The starting design is a 63-residue minibinder that lays two helices against a DNA transformation protein from Marinimicrobium. All structures and binding effects described here are computed, not measured.

Target sequence: MSVSQPALSRALHHLSQVAPVSYRRIFAGIGLYHQQHLFAIMADDRLYFRVDDASRQPYLDRAMPALQPRGAGSSVSHFYQLPDVVLEDSSELLFWMRAAVEASQAPLPEPAYVTAPTQSPVRRFSAG

Starting design: HNKELTEEEEEEEEEEEEIMWMFMLSLLDYLAKHPMSGEAEERVIKAFEEMFERVIAARKAAQ

Binder M20, F23, M24 and L27 on helix 1 join F48, E49 and F52 on helix 2 around target F27. Along helix 1, W21 rests on target A28, A43 and D44, L25 on target L67 and P69, L28 on target I41 and F79, and A32 on target H78. P35, in the binder's loop, meets target P107. On helix 2, E41 forms a salt bridge with target R50, while E42 and E49 pair with target R24. This design is the first baseline, and every edit is to the binder.

Q: Is binding gained or reduced with M22F/F23W/A32L?

A: Greatly reduced, in the prediction. Position 22 has no steady contact in the baseline, while 23 and 32 touch target F27 and H78. Larger side chains may crowd those sites, but no reliable pose emerges to show it.

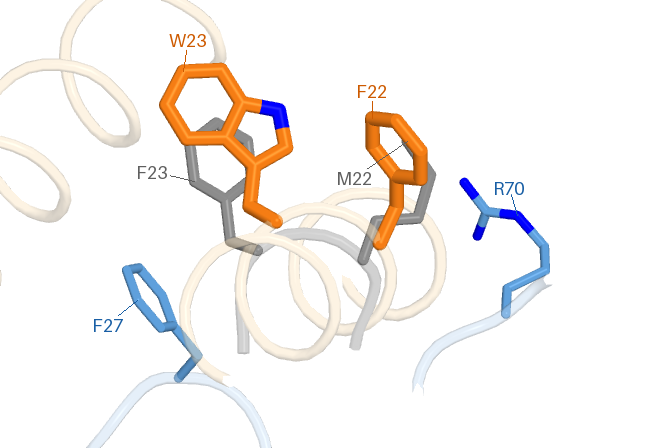
F23W and M22F overlaid on the earlier pose, with old side chains gray, new ones orange and target F27 and R70 blue. These views use one predicted model apiece and draw its polar contacts as dashes; the text follows the consensus of the predictions, so the two can differ.

Q: What is the outcome of W21R/M24Y/A32R for complex formation?

A: It is predicted to be strongly disfavoured. The binder finds no convincing placement. Arginine brings charge where W21 covered target A28, A43 and D44, and tyrosine adds bulk beside target F27. Either could be costly, as could arginine by target H78.

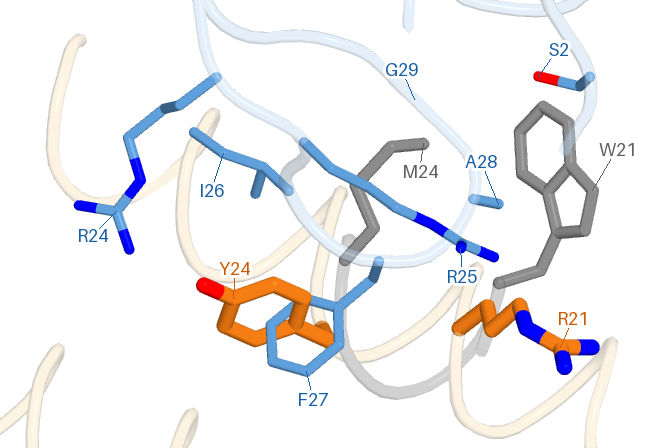
M24Y and W21R on the earlier pose, near target S2 and R24 through G29.

Q: Is this binder improved by M24L/D29G?

A: It appears not; predicted binding worsens sharply. M24 lay against target F27 and A28, D29 had no steady partner, and the new pose is uncertain. Glycine may weaken helix 1, though this design cannot separate the edits.

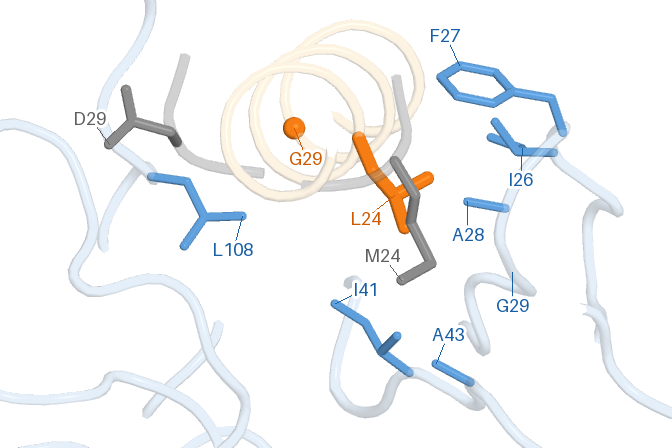
M24L and D29G with target F27, A28, I41 and L108.

Q: Should I worry about binding with M20V/W21H/L28V?

A: Yes, it is predicted to worsen greatly. V20 keeps target A28 but loses target F27, H21 holds none of tryptophan's contacts, and V28 still reaches target I41 and F79. Binder E18 gains a salt bridge to target R70 as E42 loses its own. The smaller side chains probably fill the interface less well.

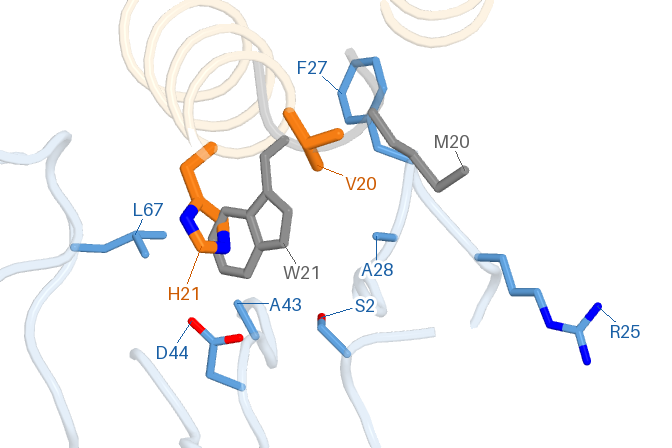
W21H and M20V beside target F27, A28, A43 and D44.

Q: What verdict would you give D29E/A40E/F48W?

A: Unfavourable; modelled binding goes down. The binder sits differently, with E29 pairing with target R50 and hydrogen bonding to the backbone of target L108. E40 has no steady partner, and W48 only grazes target F27. The new polar contacts apparently do not make up for the rearrangement.

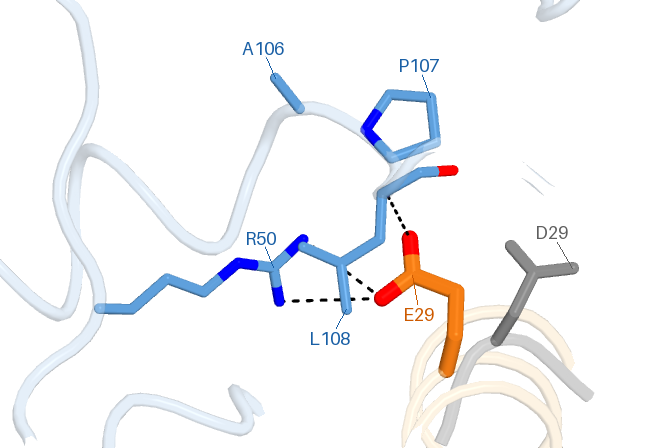
D29E near target R50, P107 and L108, with the old binder laid onto the new pose.

Q: Should I expect M36R/F48W/F52K to boost binding?

A: No, expect a steep decline. No dependable pose results. M36 only brushed target P107, whereas both phenylalanines lay against target F27. Putting a charged lysine into that aromatic cluster is a plausible cause.

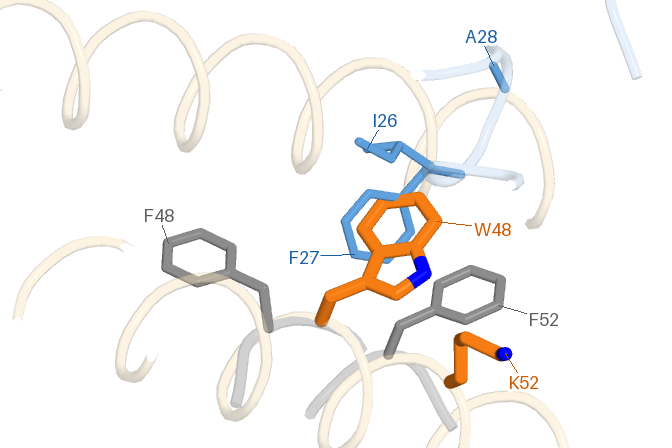
F48W and F52K on the earlier pose, beside target I26, F27 and A28.

Q: Is binding gained or reduced with W21E/K46Q?

A: Reduced, according to the prediction. E21 touches target M1 in place of A28, A43 and D44, while position 46 has no steady contact either way. Losing the broad ring, and bringing an acid near target D44, is the likelier explanation.

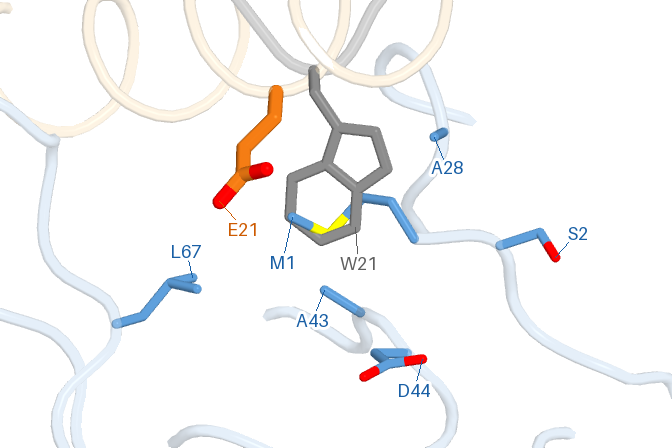
W21E with target M1, A28, A43 and D44.

Q: How does P35W/E42D affect complex formation?

A: It is predicted to be heavily disfavoured. Aspartate may be too short to keep the salt bridge to target R24, and replacing the proline by target P107 may reshape the binder's loop. The pose is too uncertain to tell.

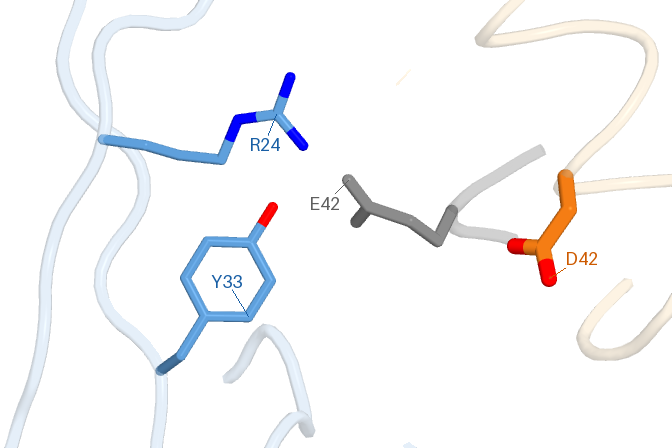
E42D on the earlier pose, near target R24 and Y33.

Q: Is this binder improved by L25M/A32H/P35F?

A: It appears not; computed binding is far worse. The original residues met target L67 and P69, H78, and P107, respectively. Rings at 32 and 35 might not fit, but without a trustworthy pose the cause stays open.

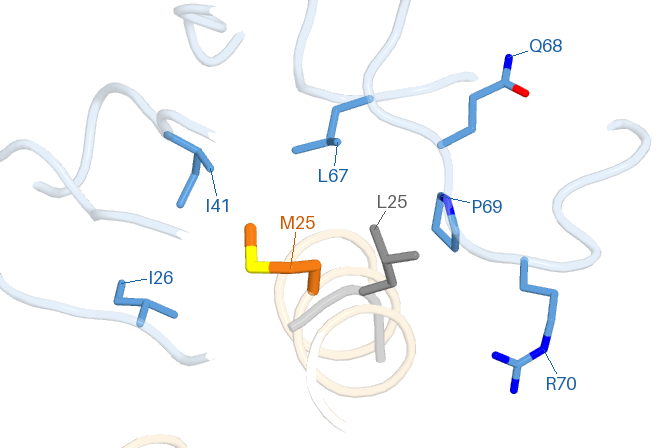
L25M on the earlier pose, near target L67, Q68 and P69.

Q: Should I worry about binding with L25Y/G38P/F48W?

A: No, it is predicted to improve greatly. Y25 keeps target L67 and P69, adds contact with Q68 and hydrogen bonds to that residue's backbone. P38 newly meets target Q36 and may steady the start of helix 2, while W48 stays against target F27. Tyrosine seems suited to the target loop, offering both a flat ring and a hydroxyl, but no edit earns sole credit. All three enter the baseline.

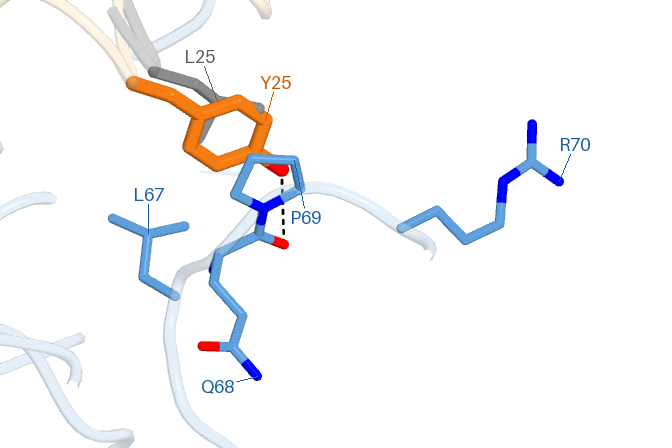
L25Y beside target L67, Q68, P69 and R70.

Q: What verdict would you give L28M/A32S/K33H?

A: Very unfavourable; predicted binding falls a long way. The binder shifts: M28 leaves target F79 for a patch including I26 and L38, S32 moves to target Y33 and L38, and H33 bonds to the target backbone at S104 and Q105. Binder W21 loses target S2, A28 and D44, which may outweigh the additions.

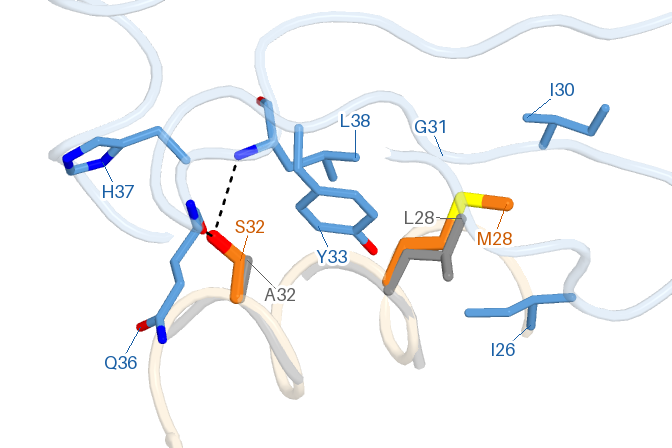
L28M and A32S near target I26, Y33 and L38, with the old binder laid onto the new pose.

Q: Should I expect L27F/L28P to boost binding?

A: No, expect a large drop. Binder L27 touched target F27, and binder L28 touched target I41 and F79; the edited binder cannot be placed reliably. Proline lacks the backbone hydrogen needed within a helix, so it probably distorts helix 1.

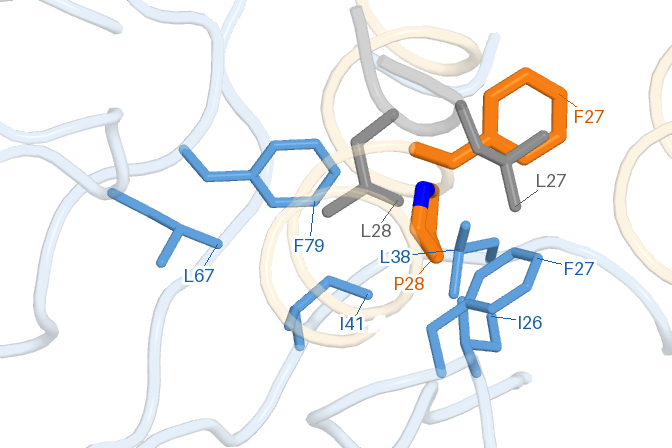
L28P and L27F on the earlier pose, with target F27, I41 and F79.

Q: Is binding gained or reduced with L28V/F52W?

A: Much reduced, as modelled. V28 still meets target I41 and F79, and W52 still meets target F27, so the contacts do not explain the loss. Valine's shorter reach and weaker helix preference may matter, as may tryptophan's bulk.

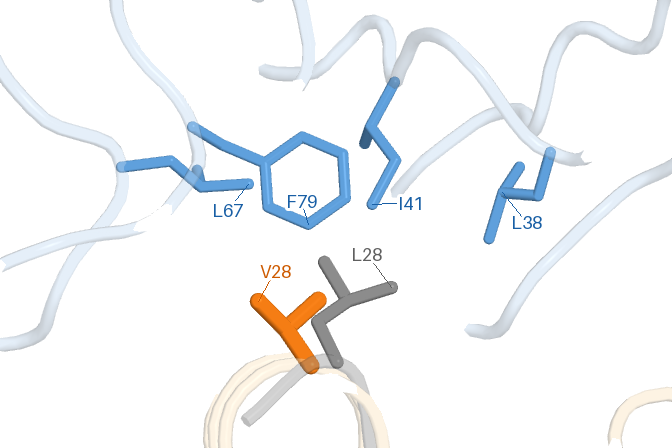
L28V among target L38, I41, L67 and F79.

Q: What does F23Y/E42L do to complex formation?

A: It is predicted to leave it about the same. Y23 keeps a ring against target F27. L42 trades the salt bridge with target R24 for packing against it, and binder E41 gains target L38, perhaps compensating. The baseline stays as it is.

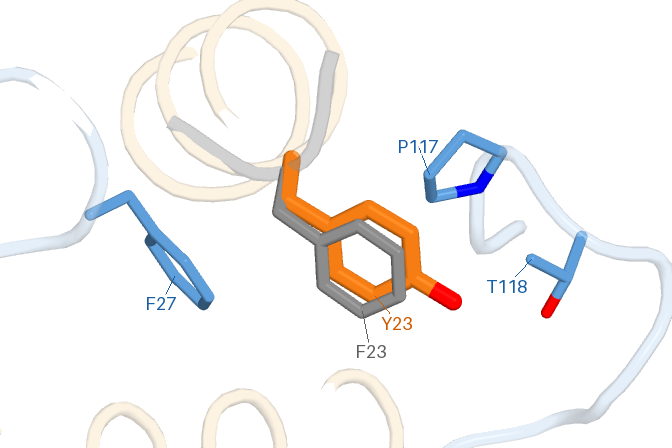
F23Y near target F27, P117 and T118, with the old binder laid onto the new pose.

Q: Is this binder improved by L28E/W48Y?

A: It appears not; predicted binding is much weaker. No clear pose forms. Glutamate's charge is probably a poor match for nonpolar target I41 and F79, although the smaller ring beside target F27 could contribute.

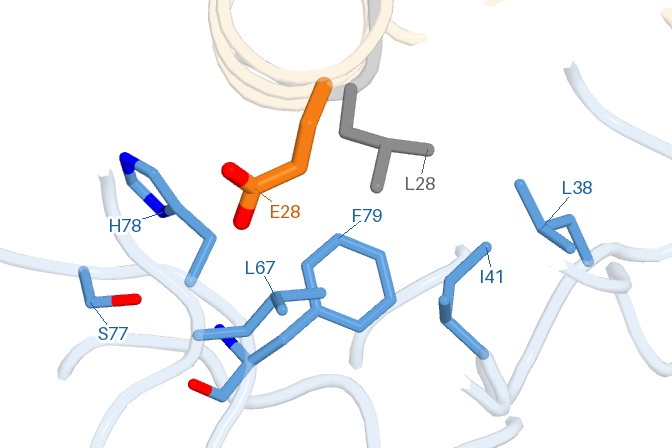
L28E on the earlier pose, near target I41, L67 and F79.

Q: Should I worry about binding with W21Y/D29E/E49N?

A: Yes, it is predicted to worsen severely. Asparagine cannot keep E49's salt bridge to target R24, and tyrosine offers less surface than W21 to target S2, A28, A43 and D44. Both explanations are tentative because the pose is unresolved.

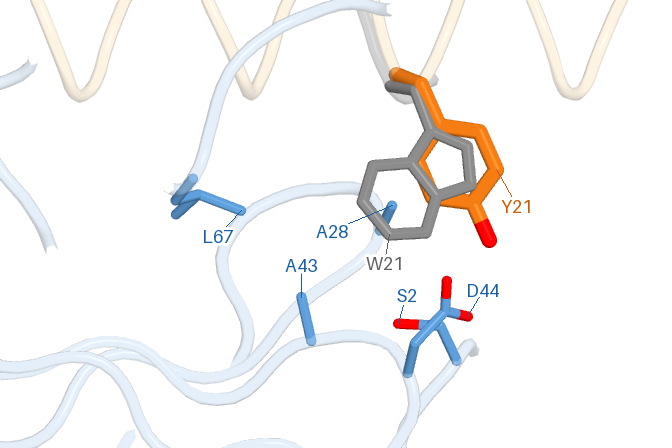
W21Y on the earlier pose, beside target S2, A28, A43 and D44.

Q: What verdict would you give M20A/M24L?

A: Favourable; computed binding goes up. A20 retains target F27 and A28, L24 only skims target I26 through G29, and binder E17 gains a hydrogen bond to the backbone of target M1. Compact side chains may let the helix settle better against this protruding loop. Since M24L is tolerated here, D29G becomes the likelier culprit in the earlier pairing, though the backgrounds differ. Both M20A and M24L join the baseline.

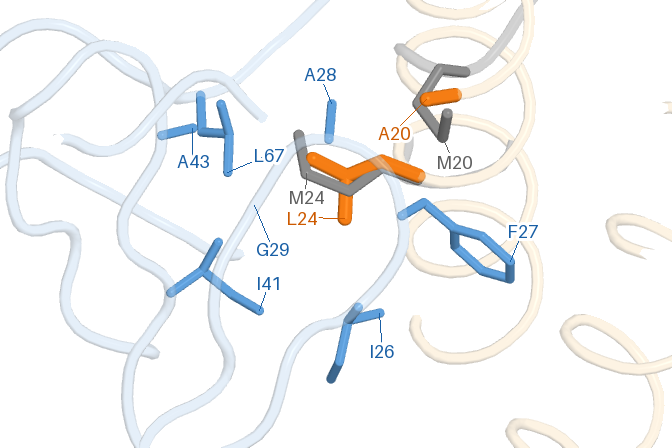
M24L and M20A beside target I26, F27, A28 and G29.

Q: Should I expect E17M/W21E to boost binding?

A: No, expect a decline. M17 touches target M1 and A28, and E21 takes over the hydrogen bond to target M1. Position 21 keeps target A28 but loses S2, A43 and D44, again suggesting that glutamate cannot replace the large ring.

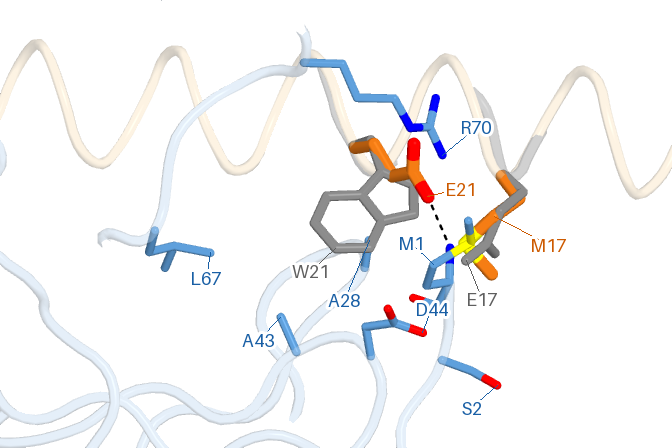
W21E and E17M with target M1, S2, A28, A43 and D44.

The best design carries M20A/M24L/L25Y/G38P/F48W. It is predicted to bind far better than the start, and its interface is modelled with confidence.

Final sequence: HNKELTEEEEEEEEEEEEIAWMFLYSLLDYLAKHPMSPEAEERVIKAWEEMFERVIAARKAAQ

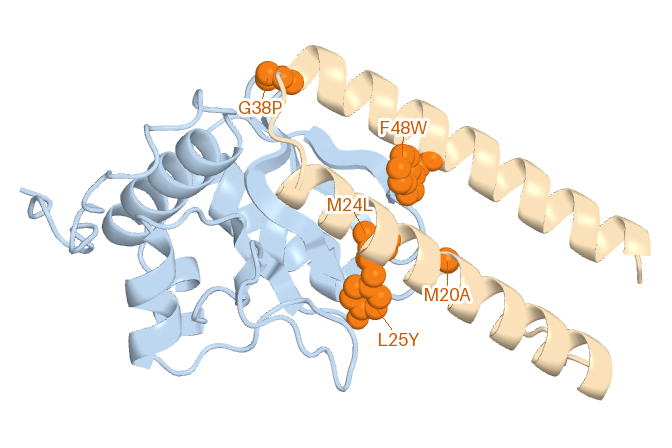
The whole final complex, with the target pale blue, the binder pale orange and side chains that differ from the start as orange spheres.

The predictions favour a binder that encloses target F27 with aromatic rings at 23, 48 and 52 and leucine at 27, alongside compact residues at 20 and 24. On helix 1 they also favour tryptophan at 21 over target A28, A43 and D44, tyrosine at 25 along target L67 to P69, and leucine at 28 against target L67 and F79. Proline at 38 accompanies the largest gain, though every gain comes from combined edits.

Around this core, binder glutamates supply the polar contacts: E17 to the backbone of target M1, E41 to target R50, and E42 and E49 to target R24. The salt bridge at 42 appears replaceable by leucine packing.

The predictions argue against replacing binder W21 or L28, adding charge to the nonpolar core, or putting proline or glycine within helix 1. Designs that alter binder A32 or P35 also fare poorly, always in company with other edits. Extra contacts alone are a poor guide, since both designs that gain them while clearly moving the binder are predicted to bind worse.